# Fitting a nanobody to a DUF1801 surface

How can a binder cover exposed aromatic rings while also satisfying the charged side chains beside them? That is the problem posed by this site on a DUF1801 domain-containing protein from Chloroflexota, where strands and loops mix hydrophobic groups with lysine, arginine and glutamate.

The target sequence: MSEAIKDFIESINQDWQAKVCRQLDQTIREAIPDVEARIQYKKPHYLKNGKYAAVYGTAKGWVSFTIFNATSLQPPSDRFEASENGDRITLKILENQDVDYAQLGQMLKEAAATIG

The starting nanobody: QVQLVESGGGLVQPGGSLRLSCAASGFTFEDFVISAMGWFRQAPGQGLEAVAAIDLGDDSTYYADSVKGRFTISRDNSKNTLYLQMNSLRAEDTAVYYCAASLTFIPLPSRYYDYWGQGTLVTVSS

Here is the predicted structure of the unmutated complex.
């Protein structure tokens, strides 16, 4: 975990959101070993070869997680929202929802495999 | 169904002000579907240009350099409405202005905006 990502997570007021963000960071780094993390627009952005692979951020009542380069993916449930052109998939995570991080890791690995 | 409807455009003299409104329906600013909203503009014969954006999670705002200090983006959750206050208007601000909404926290590039209004024309002319 980079120092900037650690600082972002430590600034999160709600413990449940901090837990989710730690798990997302770990899941992204395990799925995409060469990923680079940056804070952009006050949110963690993860890049492979200079292109977006994932972003997450907190809002008052949720954590939002987006997978980029997702054209080949199928949303695995109605909890996932595909972008209009199909190149991104966003999951909104509410308090007390179970998150299948292994599933997210497989989606990230598949999407990032074609990032050049 | 997400719908965005802009209003408040019109003819204004250089140095004048206008306030654009974007009425949103099919979601509320508090219902967790939309992560960001923004204003974009397109002058005749030009490409689409980002103007301003707001993060609906923490109210962070972002502006194009060409409008910093003159334009202010804001929202009113009780009216489910996004605003653009445009001050010190110039002829080069003449464009159709579009309201847009995004599922993603990437506030300025237009390719990350998923829902678009029909646009409202602003003409700055003496």
């Amino acid at each position: 975990m980079s120092e900037a990502i650690k600082d972002f997570i430590e600034s999160i007021n709600q413990d449940w959101q901090a837990k989710v963000c730690r798990q997302l960071d770990q899941t992204i780094r395990e799925a995409i070993p060469d990923v680079e993390a940056r804070i952009q627009y006050k949110k963690p952005h993860y890049l492979k070869n200079g292109k977006y692979a994932a972003v997450y951020g907190t809002a008052k009542g949720w954590v939002s997680f987006t997978i980029f380069n997702a054209t080949s993916l199928q949303p695995p449930s109605d909890r996932f929202e595909a972008s209009e052109n199909g190149d991104r998939i966003t999951l909104k995570i509410l308090e007390n929802q179970d998150v299948d991080y292994a599933q997210l890791g497989q989606m990230l690995k598949e999407a990032a495999a074609t990032i050049g | 169904q997400v719908q965005l409807v802009e209003s408040g455009g019109g003819l204004v003299q250089p140095g004048g002000s206008l306030r654009l409104s974007c009425a949103a329906s099919g979601f509320t600013f508090e219902d967790f579907v939309i992560s960001a909203m923004g204003w974009f503009r397109q002058a005749p014969g030009q490409g689409l240009e980002a103007v301003a954006a707001i993060d609906l999670g923490d109210d962070s705002t972002y502006y194009a350099d060409s409008v910093k200090g003159r334009f202010t983006i804001s929202r009113d959750n009780s009216k489910n409405t996004l605003y653009l206050q445009m001050n010190s208007l110039r002829a080069e601000d003449t464009a159709v202005y579009y309201c847009a909404a995004s599922l993603t926290f990437i506030p300025l590039p237009s390719r990350y905006y998923d829902y678009w209004g029909q646009g409202t024309l602003v003409t700055v002319s003496s």

Numbering runs sequentially along each chain rather than by an antibody scheme. However plausible, all structures and binding effects here are computed, not measured. Each design is compared with its parent, the best design up to that point.

## CDR3 and the target's strands

What is the verdict on V33G/T104S? Neutral, by prediction, so the parent stays. The binder's Thr104 rests against target Phe68 and hydrogen-bonds to Arg88, whereas serine only grazes Thr66 and Arg88. Binder position 33 remains marginal. New contacts may compensate: binder Ser35 hydrogen-bonds to target Ser64, and binder Leu103 meets target Thr90.

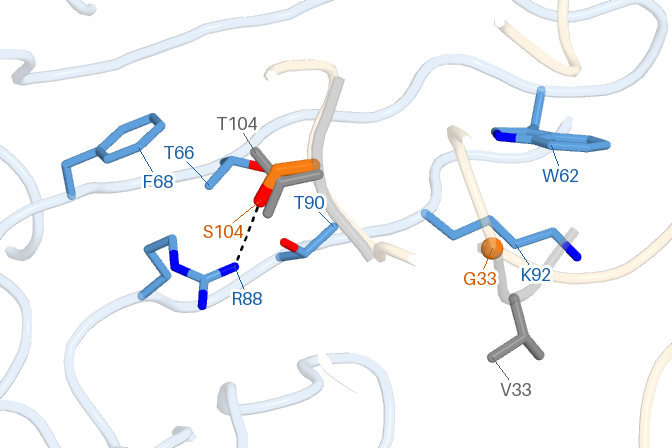
V33G/T104S, with old side chains in gray, new in orange, and target residues including Phe68, Arg88 and Lys92 in blue. In every panel, a dashed line is a polar contact in that particular model; the discussion ignores those that don't recur across predictions.

Would you expect V33P/I106P to strengthen, weaken or preserve binding? It weakens it, by this estimate. Pro33 reaches target Glu81, but Pro106 gives up isoleucine's contacts with target His45, Tyr52 and Phe68, and binder Tyr112 also leaves Tyr52. Uncovering this aromatic patch is a likely cost, though either proline could also distort its loop.

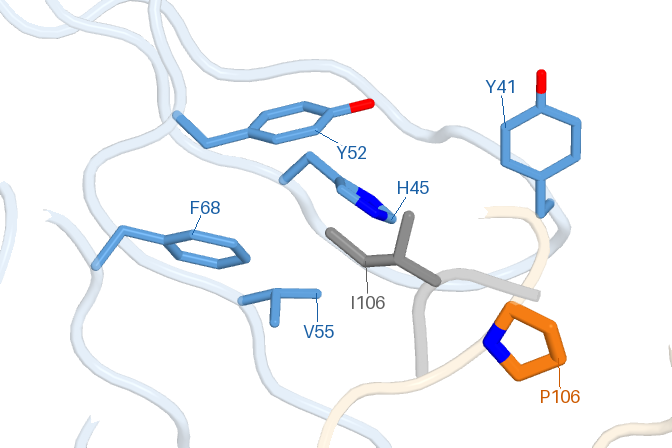
I106P with target Tyr41, His45, Tyr52 and Phe68.

Y112W/D114A: keep or toss? Toss; predicted binding worsens sharply. In the parent, Tyr112 lies against target Tyr52, Phe68 and Arg88, while Asp114 forms a salt bridge with that arginine and hydrogen-bonds to the target's Glu84 backbone. The variant cannot be placed reliably, so lost charge pairing and crowding by tryptophan are only possible explanations.

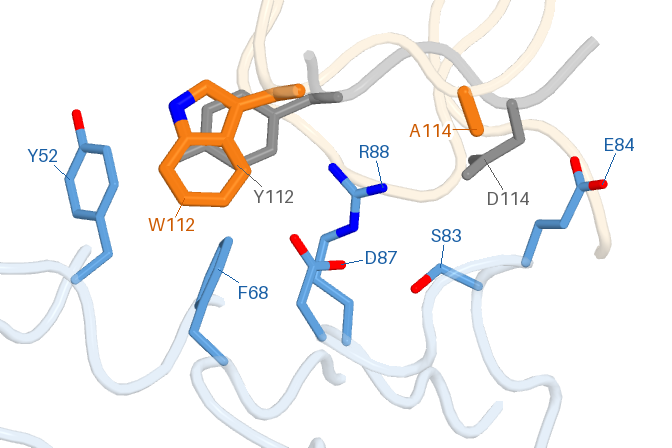
Y112W/D114A with target Tyr52, Phe68, Glu84 and Arg88.

Your verdict on F105N/Y112S? Strongly detrimental in the model. The parent's Phe105 covers target Lys43, Gly57 and Ser64, and its Tyr112 sits on the aromatic patch. No dependable binding arrangement emerges for the variant, plausibly because small polar side chains cannot replace the surface those rings bury.

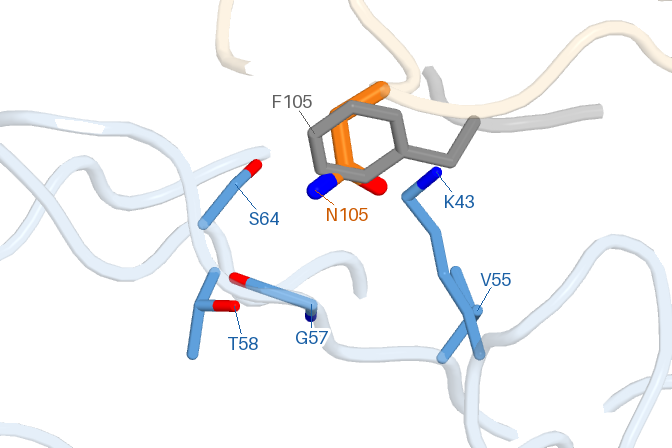
F105N with target Lys43, Gly57 and Ser64.

Does F105L/P107M strengthen, weaken or preserve binding? It strengthens it, by this estimate, and becomes the parent. Leu105 keeps target Lys43 and trades Gly57 and Ser64 for Val55 and Tyr56. Where Pro107 met target Tyr41, the longer, flexible Met107 reaches His45, Tyr52 and Phe68. Binder Ile106 cedes Tyr52 and Phe68 and joins binder Leu108 against Tyr41. The loop seems to distribute its hydrophobic groups better, though neither substitution can claim the gain alone.

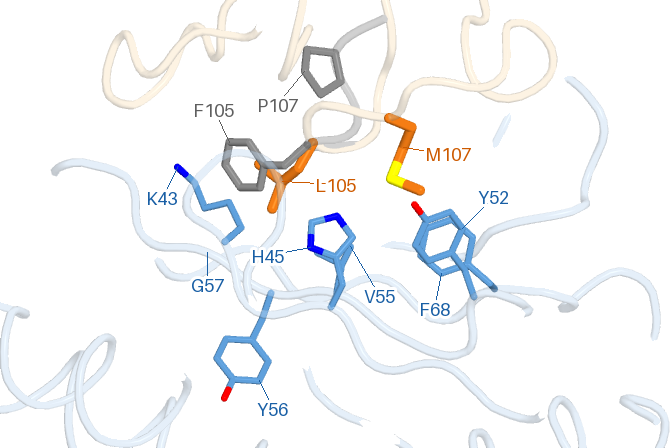
F105L/P107M with target Lys43, His45, Tyr52, Val55, Tyr56 and Phe68.

## CDR1, CDR2 and the surroundings of target Arg88

Keep or toss F32M/D114W? Toss; modelled binding is far worse. The parent's Phe32 touches target Trp62 and bonds through its backbone to Lys92, while its Asp114 holds target Glu84 and Arg88. The variant's placement is uncertain, but tryptophan cannot reproduce the salt bridge, which may contribute to the loss.

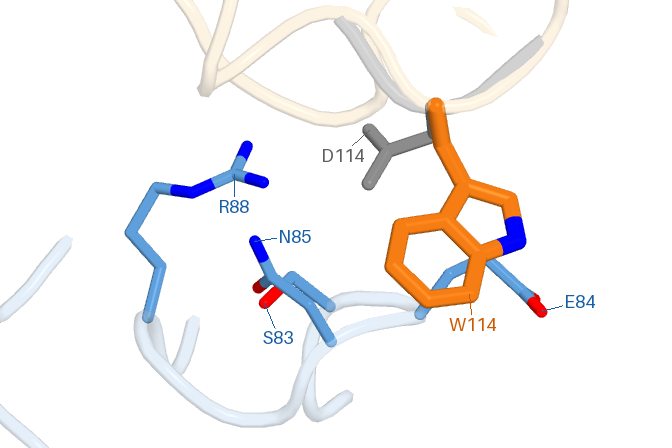
D114W, laid onto the parent's pose, with target Ser83, Glu84 and Arg88.

What is the verdict on S35Q/Y62F? Beneficial, by prediction, and both substitutions carry forward. The parent's Ser35 has no consistent partner, whereas the longer glutamine hydrogen-bonds to target Ser64. Without its hydroxyl, the binder's ring at position 62 contacts target Lys42 as well as Tyr41. Binder Met107 also shifts from target His45 to Tyr41. Better polar reach, closer ring contact or both could explain the gain.

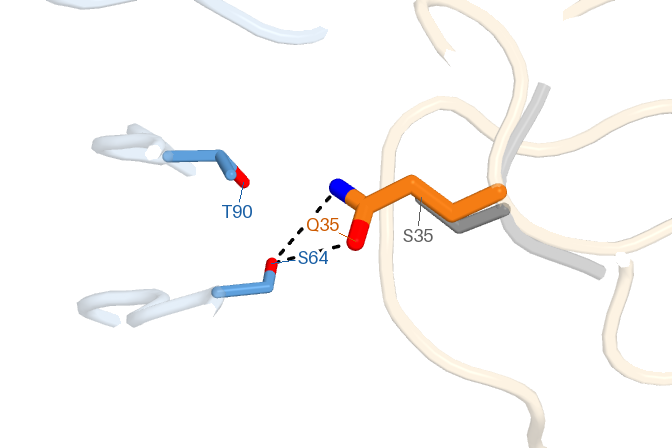
S35Q with target Ser64 and Thr90.

What is your best estimate for F32A/Y112F: stronger, weaker or preserved binding? Preserved, as computed, and the parent stays. Phe112 retains tyrosine's contacts with target Tyr52, Phe68 and Arg88, including the backbone hydrogen bond, suggesting that the hydroxyl is dispensable. Ala32 still meets target Trp62 and adds Lys92.

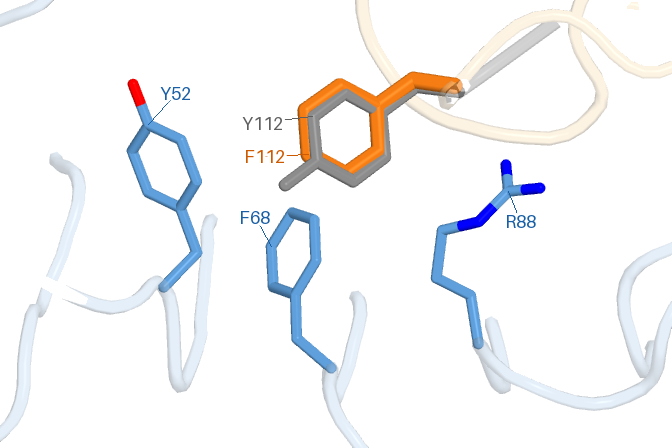
Y112F with target Tyr52, Phe68 and Arg88.

F32N/Y112M: keep or toss, binding-wise? Toss; the predicted loss is large. Met112 keeps target Phe68 and Arg88 but loses Tyr52, while Asn32 retains target Trp62 and adds contact and a backbone hydrogen bond with Lys92. A flat ring may be needed at binder position 112, or burying asparagine may be costly. These modest contact changes do not fully explain the drop.

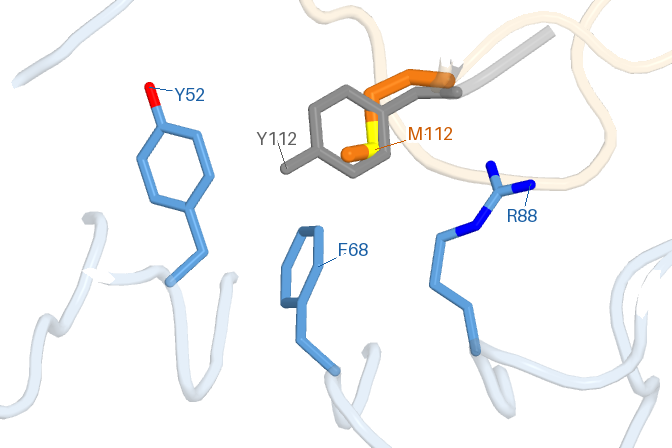
Y112M with target Tyr52, Phe68 and Arg88.

And the verdict on L103Y/D114Q? Strongly detrimental, by prediction. Tyr103 keeps leucine's contact with target Ser83 and adds hydrogen bonds to the Ser83 and Glu84 backbone. Neutral Gln114, however, only brushes target Arg88, losing aspartate's salt bridge and its hold on Glu84. Binder Tyr115 loses its hydrogen bond to that glutamate too. The new bonds apparently cannot repay the disruption.

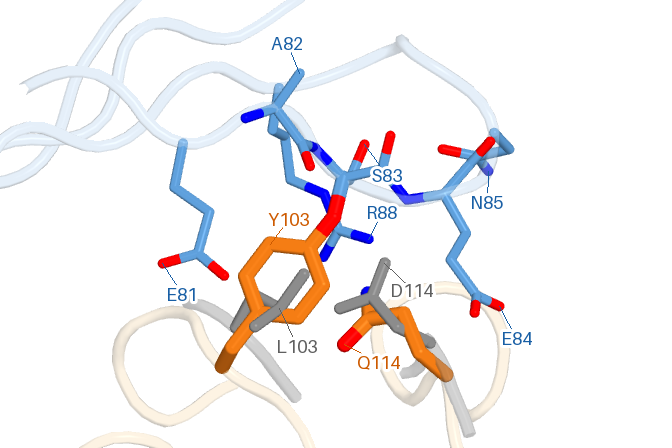
L103Y/D114Q with target Ser83, Glu84 and Arg88.

## The patches around target Lys43 and Lys92

Would L105I/Y115F strengthen, weaken or preserve binding? It preserves it, by this estimate, leaving the parent in place. Ile105 keeps target Lys43, Val55 and Tyr56, though not Ser64. Phe115 still rests on target Glu84 without the hydrogen bond. Target Lys43 loses its salt bridge to binder Asp55 but gains a hydrogen bond with binder Ser60, so the changes may roughly cancel.

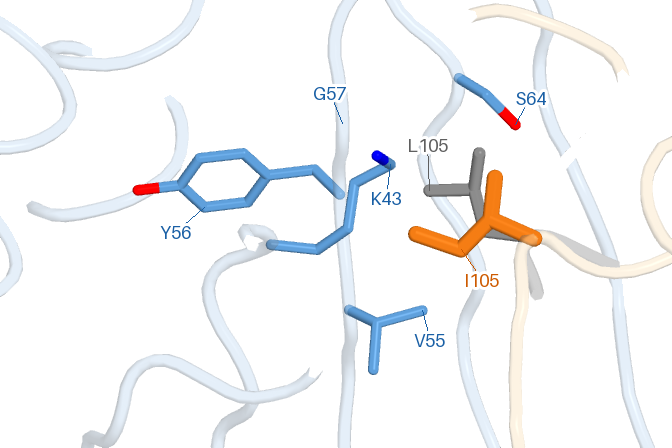
L105I with target Lys43, Val55, Tyr56 and Ser64.

Keep or toss D31S/V33G? Keep; predicted binding improves, making this the parent. Binder position 31 exchanges a glancing contact with target Lys92 for one with Trp62, and Gly33 skims target Glu81 where valine had no steady partner. These contacts explain little. The intervening Phe32 gains target Thr90, so perhaps a more flexible, less charged CDR1 settles better.

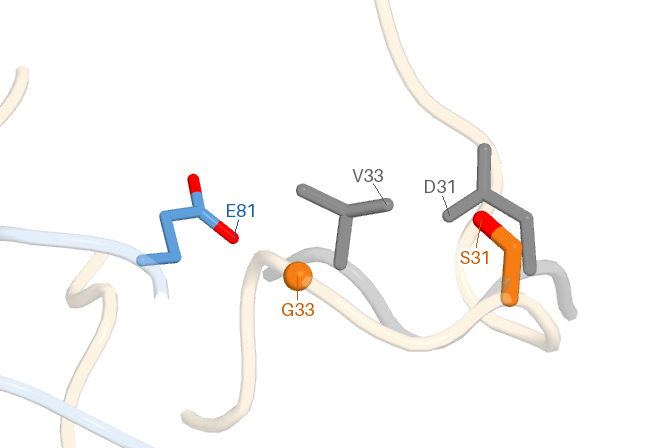
D31S/V33G with target Glu81.

Your verdict on Q35S/F62Y? Detrimental in the model. Ser35 loses glutamine's hydrogen bond to target Ser64, and binder Tyr62 keeps target Tyr41 but loses Lys42. Binder Phe32 also leaves target Trp62 and Thr90. This reversal supports the earlier gain from the pair without separating their contributions.

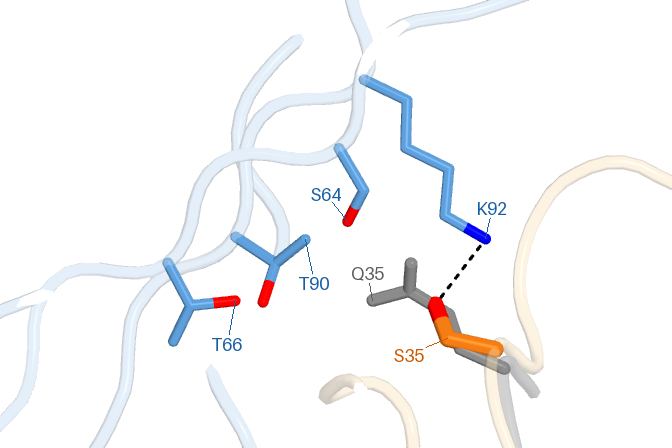
Q35S with target Ser64, Thr90 and Lys92.

Is binding stronger, weaker or preserved with F32W/D55W? Weaker, by this estimate. Trp32 leaves target Trp62 and Thr90, lying against Lys92 and Leu94 with a backbone hydrogen bond to the lysine. Trp55 spreads over target Lys43, Gly57, Thr58 and Ala59 but sacrifices aspartate's salt bridge, and binder Phe62 loses target Lys42. Added bulk seems a poor exchange for the parent's fit.

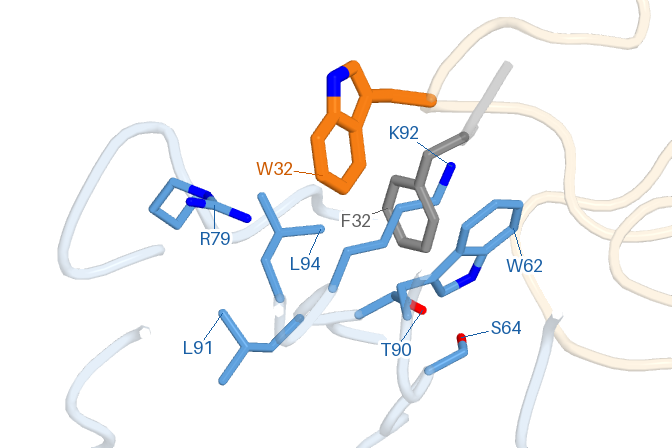
F32W with target Trp62, Thr90, Lys92 and Leu94.

## Target Tyr41 and the adjoining strands

F62Y/L105F: keep or toss? Toss; computed binding worsens. Binder Tyr62 again loses target Lys42. Phe105 retains leucine's partners and adds target Gly57, but binder Ile106 replaces Met107 against target Tyr41. The larger ring may shift the loop, although F62Y alone could account for the decline.

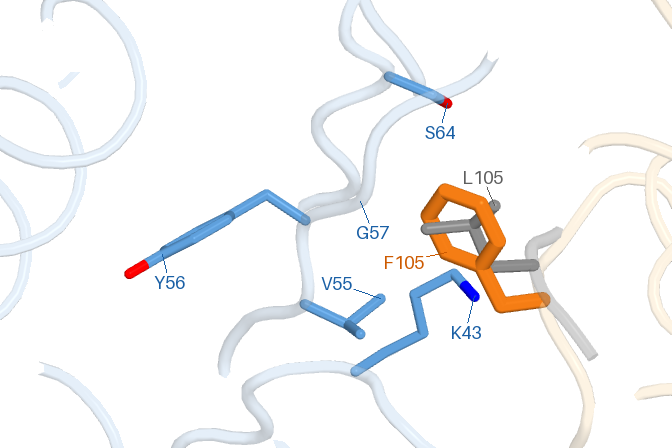
L105F with target Lys43, Val55, Tyr56, Gly57 and Ser64.

What is the verdict on F62Y/M107P? Detrimental, by prediction. Binder Tyr62 gains a hydrogen bond to the target's Tyr41 backbone but loses Lys42. Pro107 keeps target Tyr41 while abandoning Tyr52 and Phe68, and binder Leu105 loses target Val55. Binder Ile106 moves onto target Tyr41, His45 and Tyr52, apparently without making up the difference.

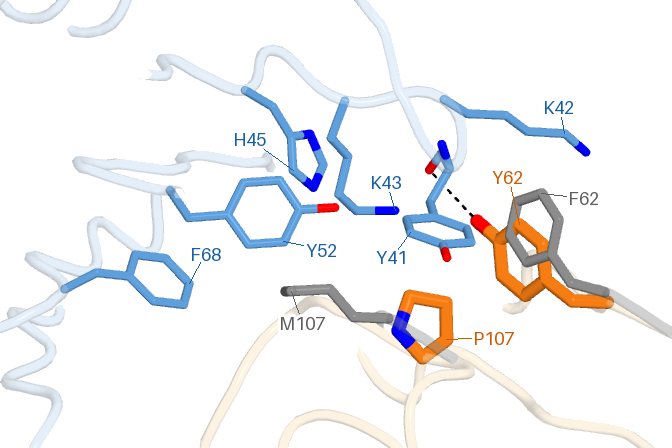
F62Y/M107P with target Tyr41, Lys42, Tyr52 and Phe68.

## The whole interface

The best design carries D31S/V33G/S35Q/Y62F/F105L/P107M. It is predicted to bind far better than the starting nanobody, with a confidently modelled interface.

Its sequence: QVQLVESGGGLVQPGGSLRLSCAASGFTFESFGIQAMGWFRQAPGQGLEAVAAIDLGDDSTFYADSVKGRFTISRDNSKNTLYLQMNSLRAEDTAVYYCAASLTLIMLPSRYYDYWGQGTLVTVSS

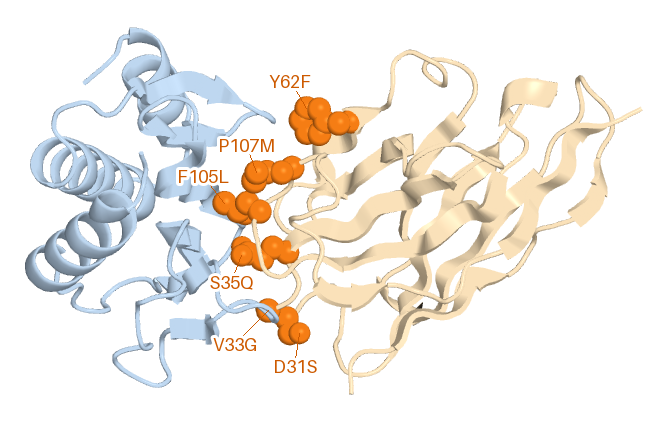
The final complex, with the target in pale blue, the binder in pale orange and side chains that differ from the start as orange spheres.

The predictions favor a binder that surrounds target Arg88, with aspartate at binder position 114 for the salt bridge and tyrosine or phenylalanine at 112 to extend onto target Tyr52 and Phe68. Binder Thr104 and Tyr115 add hydrogen bonds nearby, but these appear negotiable.

Across the strands, they favor an aliphatic side chain at binder position 105 against target Val55 and Tyr56, together with a long, flexible hydrophobe at 107 over the aromatic patch. Binder Asp55 and Asp58 pair with target Lys43. At the edges, the favored combination is binder Gln35 reaching target Ser64 with binder Phe62 against target Tyr41 and Lys42, plus small residues at binder positions 31 and 33.

The predictions disfavor designs that remove the binder's charge at 114 or ring at 112, put prolines at 33 and 106, or put tryptophans at 32 and 55. Because the substitutions come in pairs, each single-position preference remains an inference, best supported where it recurs, as at 112 and 114.